Nanobody substitutions at the strands of archease

The site on the protein archease poses a mixed chemical problem. It is built mostly of beta strands, where hydrophobic side chains lie among acidic and basic ones. A binder has to cover the greasy parts while leaving each charge either a partner or access to water.

The target sequence is: MMPAFETFEHGADVGVRGFGNTLEEAFANGAKAMFSVMVDIERVEAKDTFEIECSSYDLETLFVEWLNRLLTLAGTERVVFSEFRVHIKDYNLKALALGERFDPKRHEPSVEVKGATYSMLKVEKKNHQFMAQCVVDV

The starting nanobody is: EVQLVESGGGLVQPGRSLTLSCAASGSTTDEHVDGWYRQAPGKQRELVAAIWLESTAYADSVKGRFTISRDNAKNSIYLQMNSLRPEDTALYYCARRVEFLSFERYWGQGTQVTVSS

The predicted pose of the binder on its target:
């Protein structure tokens, strides 16, 4: 069984990759990968919901926009996320992100992600499984 | 403006079940983000369950025991609580965000659930 998400090395930065049986699951798991770079995601509790909406011109640029909107929201609200519910229609995305206020003592922060990039960007379907990936700047 | 009225709370023994209901008024859109939250004495209010479109989400402490549902035709939100434990004792609130991306939520006045021998 494929993992929900994984990370990979890319020079001084980090690649993030999400998998799913649907496009929405792959996007959700790509976001999990990104937050797992920054905190111990297993220590993040789903204590509240936060809403995101974004759009783009294709699925690959939508993935980058999705990740960057999450980073902006997390920074503005001073929260970290651990679960996501994503709905995509055409190139429009709406989602719930679930998490809580950032607690540097409990969440065991690691490295800051400054942004998602177009490097190694790919969204594909292979054998009924979706994958979404890109490199995030750290 | 939305009014939310919770019902169904009470005193129950551990291991028993309760169903909470929340009657909403004023709103008819299907894209509401609805949820149940709870606040135990001395603790902050926290998410129990949320529902939006076909998606549901649960706090870890209630997964497998609680189920959120809603009936959009009746404008009602439900929380089925099974296998209740003393630590589930709290004031339970229904909440609704009427518009997606609204930062303001409407809250009910709460219904007390007490799980005790």
């Amino acid at each position: 069984m494929m993992p929900a998400f994984e990370t990979f090395e890319h020079g001084a930065d980090v690649g993030v990759r999400g998998f799913g049986n649907t496009l929405e699951e792959a996007f959700a798991n790509g976001a999990k990968a990104m937050f797992s770079v920054m905190v111990d995601i297993e220590r993040v509790e789903a204590k509240d919901t936060f809403e995101i909406e974004c759009s783009s011109y294709d699925l690959e640029t939508l993935f980058v926009e999705w990740l960057n909107r999450l980073l902006t929201l997390a920074g503005t609200e001073r929260v970290v996320f651990s679960e996501f519910r994503v709905h995509i229609k055409d190139y429009n995305l709406k989602a719930l992100a679930l998490g809580e206020r950032f607690d540097p003592k409990r969440h065991e922060p690691s490295v800051e992600v400054k942004g998602a990039t177009y490097s190694m960007l790919k969204v594909e379907k292979k054998n009924h499984q979706f994958m979404a990936q890109c490199v995030v700047d750290v | 403006e939305v009014q939310l009225v919770e019902s169904g709370g009470g005193l129950v023994q551990p291991g028993r079940s309760l169903t909470l209901s929340c009657a909403a008024s004023g709103s008819t859109t299907d894209e509401h983000v609805d949820g149940w939250y709870r606040q135990a004495p001395g603790k902050q209010r926290e998410l129990v369950a949320a529902i939006w479109l076909e998606s549901t989400a649960y706090a870890d402490s209630v997964k497998g025991r609680f189920t959120i549902s809603r009936d959009n035709a009746k404008n009602s939100i439900y929380l089925q609580m099974n296998s209740l434990r003393p630590e589930d004792t709290a004031l339970y609130y229904c909440a609704r965000r009427v518009e997606f991306l609204s930062f303001e939520r409407y809250w009910g006045q709460g219904t007390q659930v007490t799980v005790s021998s």

All structures and outcomes here come from a structural model, so they are plausible predictions that no experiment has checked. Residues are numbered sequentially along each chain, not by an antibody scheme. Each round alters the running best, initially the starting nanobody, in its binding loops (CDR1, CDR2 and CDR3).

Round 1. What does A59W do to a CDR2 alanine that only grazes target A46? The variant comes out behind in the prediction and is dropped. The tryptophan rests against target K47, which also gains a salt bridge with binder E46. These added contacts do not explain the setback, though the bulky ring may be hard to accommodate.

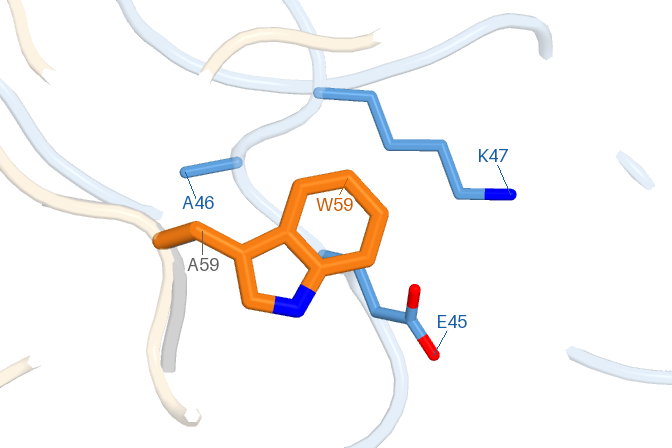
A59W beside target E45, A46 and K47, with the old side chain gray, the new one orange and target residues blue. The close-ups each come from a single predicted structure, whose polar contacts are dashed; the text follows the consensus of the predictions, so the two can differ.

Round 2. How do E99P and S102F fare together, replacing CDR3 residues that both brush target E51? Predicted affinity is about the same, and neither is kept. P99 lies against E51, while F102 finds no lasting partner. Extra packing by binder W52 and F100 may offset hydrogen bonds lost to target H87 and E51.

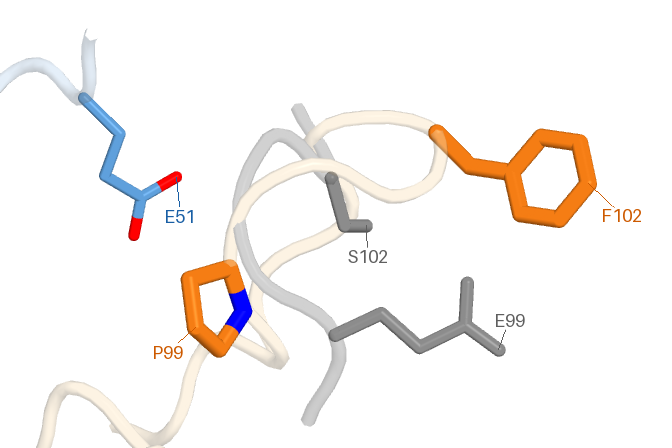
E99P and S102F with target E51.

Round 3. What follows from V33A, which shortens a CDR1 valine resting on target L96? Predicted affinity is far lower, so valine stays. The model cannot place this variant with confidence, but alanine is probably too short to maintain the contact with L96.

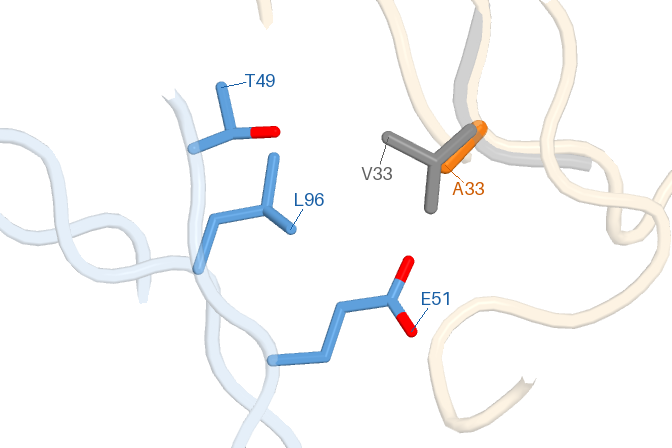
V33A laid onto the earlier design's pose, with target T49, E51 and L96.

Round 4. Does V98L matter, at a CDR3 position with no regular target contact? The prediction is essentially level, and the running best stands. Leucine does not engage the target either, which probably explains the indifference.

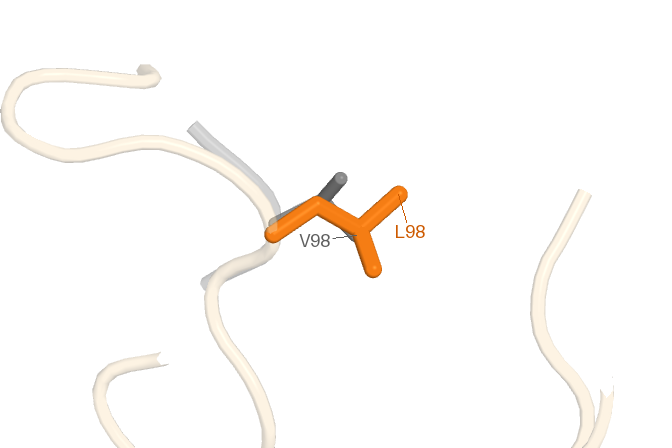
V98L, with no target residue near enough to draw.

Round 5. What happens when A50L enlarges a CDR2 alanine that just reaches target T49? It comes out behind in the prediction and is set aside. Leucine presses against target T49 and L98, but binder Y37 loses its hydrogen bond to target D48. The extra bulk may shift the neighboring framework out of position.

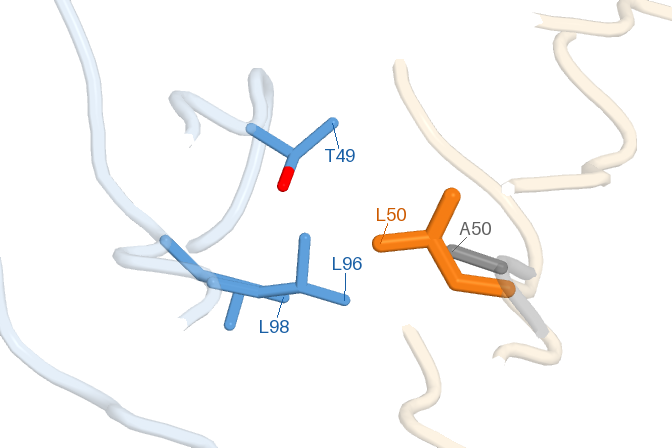
A50L with target T49, L96 and L98.

Round 6. What is the effect of W52M, where the CDR2 tryptophan spans target H87, K94, A95 and L96? The variant falls far behind in the prediction, and tryptophan remains. Methionine still meets K94, A95 and L96 but misses H87, while binder A57 picks up target R85. A flexible chain probably cannot cover this patch as a broad, rigid ring does.

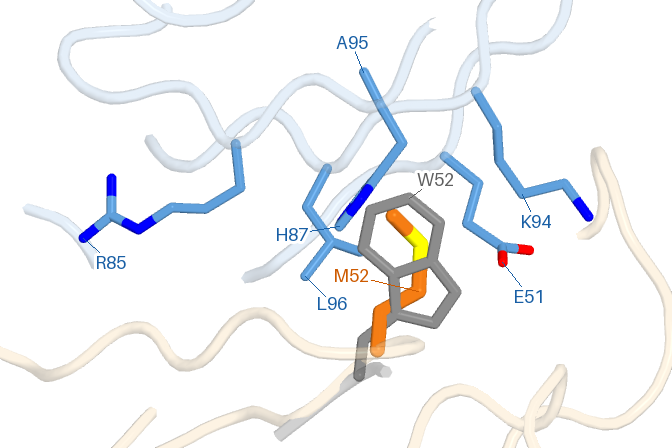
W52M with target E51, R85, H87, K94, A95 and L96.

Round 7. How does T56Q affect a CDR2 residue whose backbone hydrogen-bonds to target R85? Predicted affinity hardly moves, and threonine is retained. Glutamine makes the same backbone bond, which suggests that the side chain matters little.

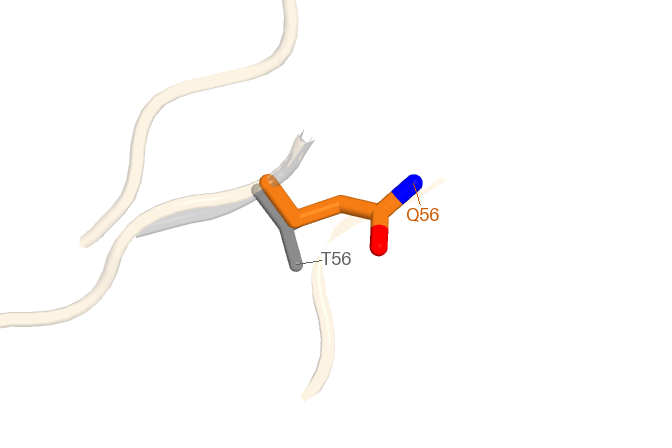
T56Q, shown without target residues.

Round 8. What about S102V, at the CDR3 serine that skims target E51? It ties with the running best in the prediction and is not adopted. Valine touches E51 just as lightly, so the position appears peripheral, consistent with round 2.

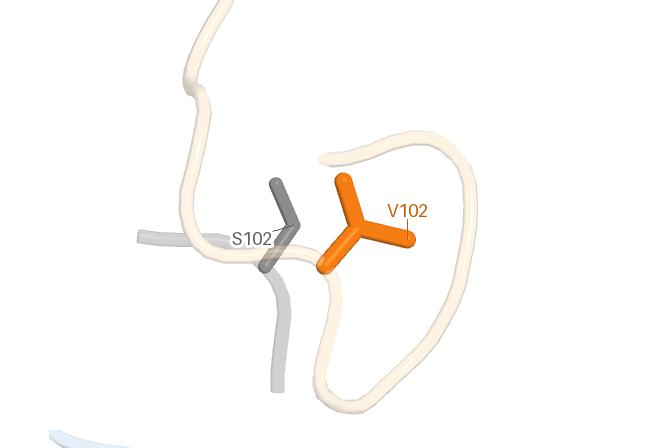
S102V, shown without target residues.

Round 9. Where does L101Y lead, given that this CDR3 leucine lies against target E51 and E53 and hydrogen-bonds to E51 through its backbone? Predicted affinity is much the same, so leucine stays. Tyrosine only grazes E53, and binder S55 loses its hydrogen bond to target H87. The lost contacts may contribute little.

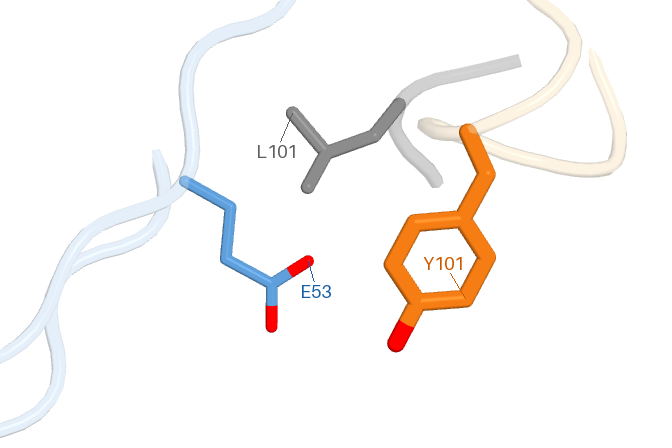
L101Y near target E53, with the old binder laid onto the new pose.

Round 10. What comes of pairing W52P with A59S in CDR2, replacing the ring over target H87 and K94 to L96 and the alanine beside target A46? The pair comes out far behind in the prediction and is discarded. No reliable pose emerges. Losing the tryptophan is a likely cause, given round 6, but the two effects are not separated here.

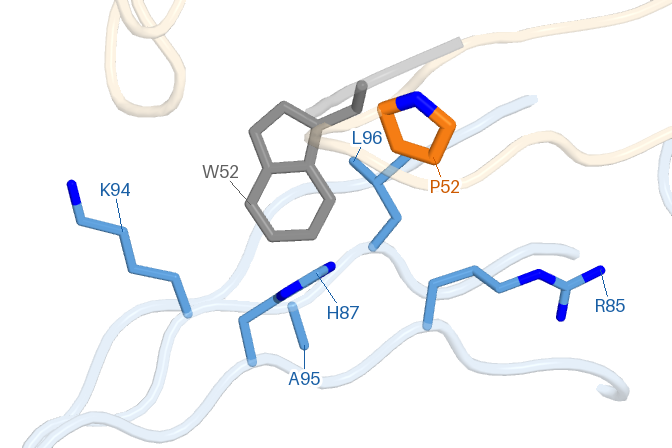
W52P laid onto the earlier design's pose, with target R85, H87, K94, A95 and L96.

Round 11. Does F103R matter, at a CDR3 phenylalanine with no regular target contact? Predicted affinity is higher, and this becomes the running best. Arginine has no steady partner either, so direct contacts do not explain the gain. Its positive charge may suit the acidic surroundings, including target E77.

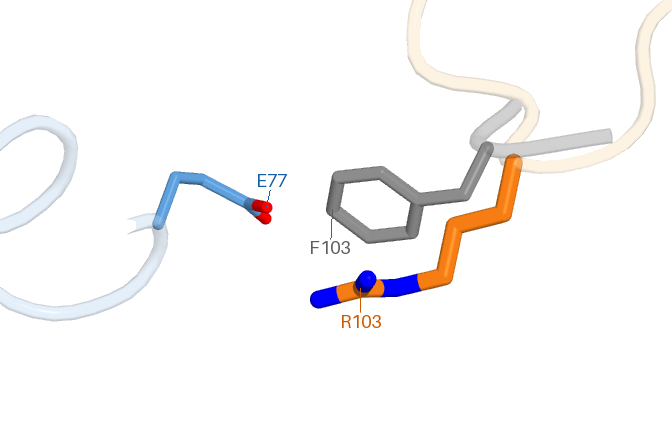
F103R with target E77.

Round 12. How does V33N fare, with this CDR1 valine now lying against target E51 and L96? The prediction is about even, and valine is kept. Asparagine preserves that packing and hydrogen-bonds to target T49 and E51, while binder R97 loses its bond to T49. Set beside alanine, this suggests that size matters more here than hydrophobicity.

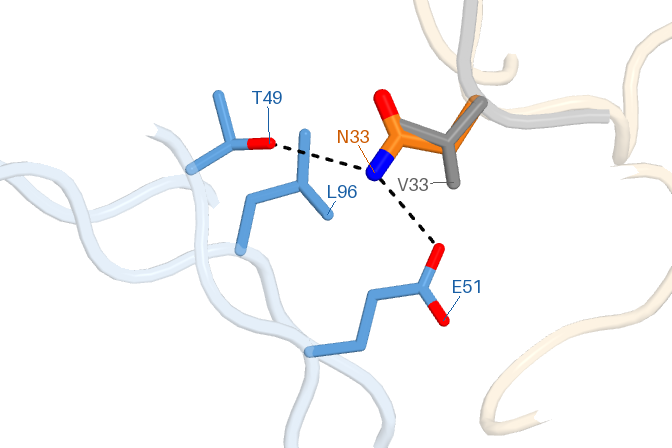
V33N with target T49, E51 and L96.

Round 13. What does D34M do to a CDR1 aspartate that has no lasting partner on the target? It comes out ahead in the prediction and is carried forward. Methionine likewise has none. Binder R105 gains a hydrogen bond to target T49 as R97 loses one, and binder E31 and F100 let go of target K94 and I52, respectively. These shifts offer no clear explanation, though removing a negative charge or improving the nanobody's own packing could help.

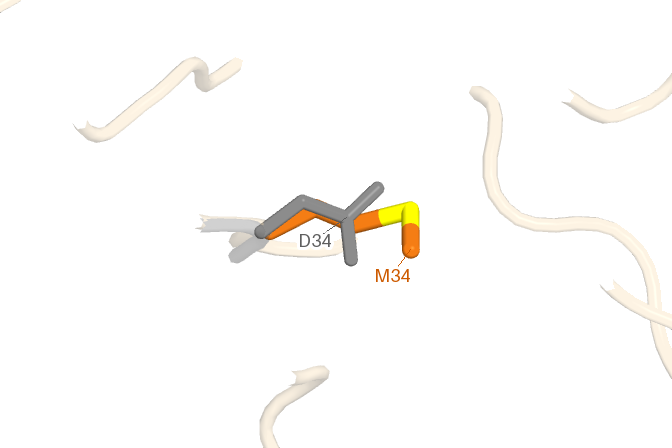
D34M, with no target residue near enough to draw.

Round 14. What follows from S55Y, where the CDR2 serine sits against target R85 and hydrogen-bonds to target H87? Predicted affinity is much lower, and serine stays. Tyrosine leans on H87 but keeps neither original interaction. Since the hydrogen bond disappears without penalty in rounds 2 and 9, crowding or the lost R85 contact is the likelier cause.

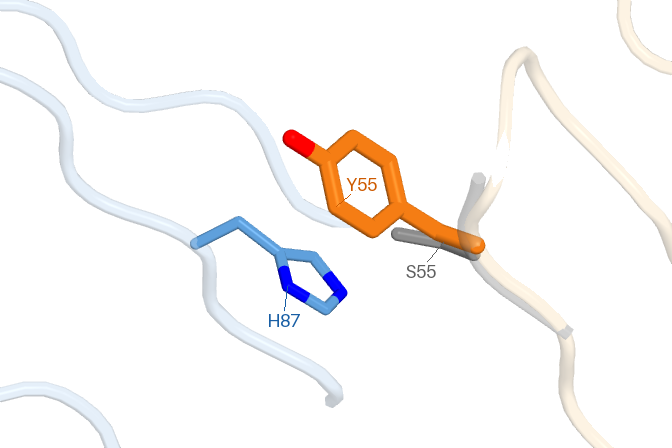
S55Y near target H87, with the old binder laid onto the new pose.

Round 15. How do A50H and A59M act together, replacing CDR2 alanines that lightly touch target T49 and A46, respectively? They land far behind in the prediction, and neither is kept. The modelled pose is too uncertain to read contacts from. Excess bulk would fit rounds 1 and 5, though neither substitution can be blamed alone.

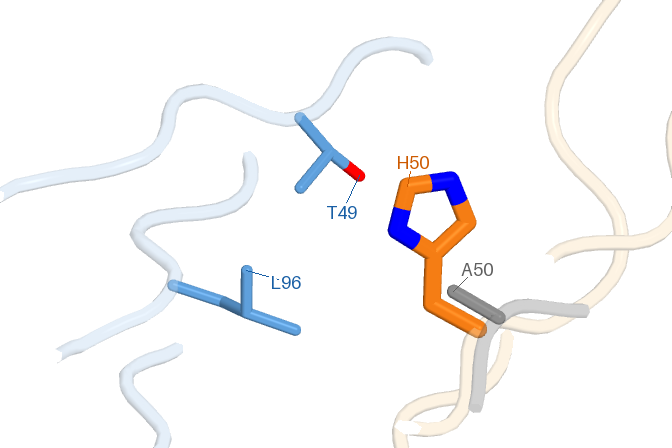
A50H with target T49 and L96.

Round 16. What happens with T28I in CDR1 and E54G in CDR2, where neither old residue consistently meets the target? Predicted affinity is higher, and both are kept. The new residues make no steady contact either, but binder R105 gains a hydrogen bond to the backbone of target T49. Altered loop shape or charge may be responsible, and the credit cannot be divided.

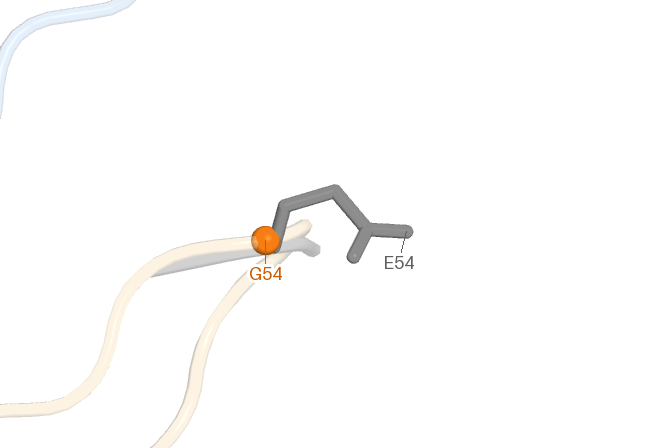
E54G, with no target residue near enough to draw.

The overall best carries T28I, D34M, E54G and F103R, and its predicted affinity is far higher than that of the start. Its sequence is: EVQLVESGGGLVQPGRSLTLSCAASGSITDEHVMGWYRQAPGKQRELVAAIWLGSTAYADSVKGRFTISRDNAKNSIYLQMNSLRPEDTALYYCARRVEFLSRERYWGQGTQVTVSS

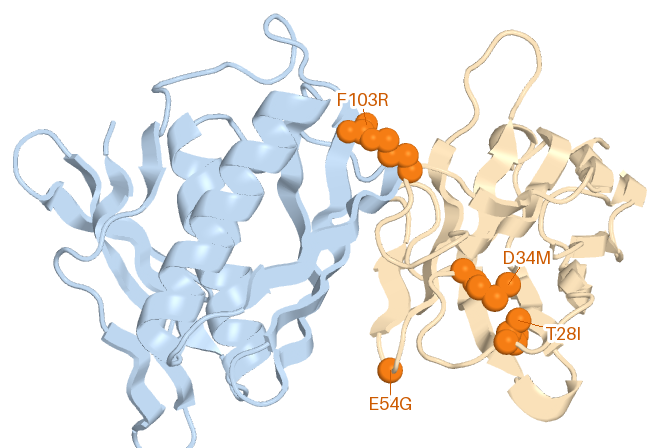
The final complex, with the target pale blue, the binder pale orange and side chains that differ from the start as orange spheres.

What does this target want from a binder? The predictions favor a broad aromatic ring at binder position 52, covering target H87 and K94 to L96, and a side chain at 33 large enough to reach L96, whether valine or asparagine. They favor small residues at 50, 55 and 59, where added bulk is best avoided even if it makes new contacts. Positions 56, 98, 101 and 102 tolerate the alternatives tried.

Around this core, the confidently modelled final interface joins the backbones of binder L47 and target K47. Binder K63, R97, R103 and R105 form salt bridges with target E83, E51, E77 and D48, respectively. Every retained step also makes the binder less negative or more positive, although round 2 removes an acid without benefit. On balance, the predictions favor a snug center bordered by basic side chains that face the target's acids.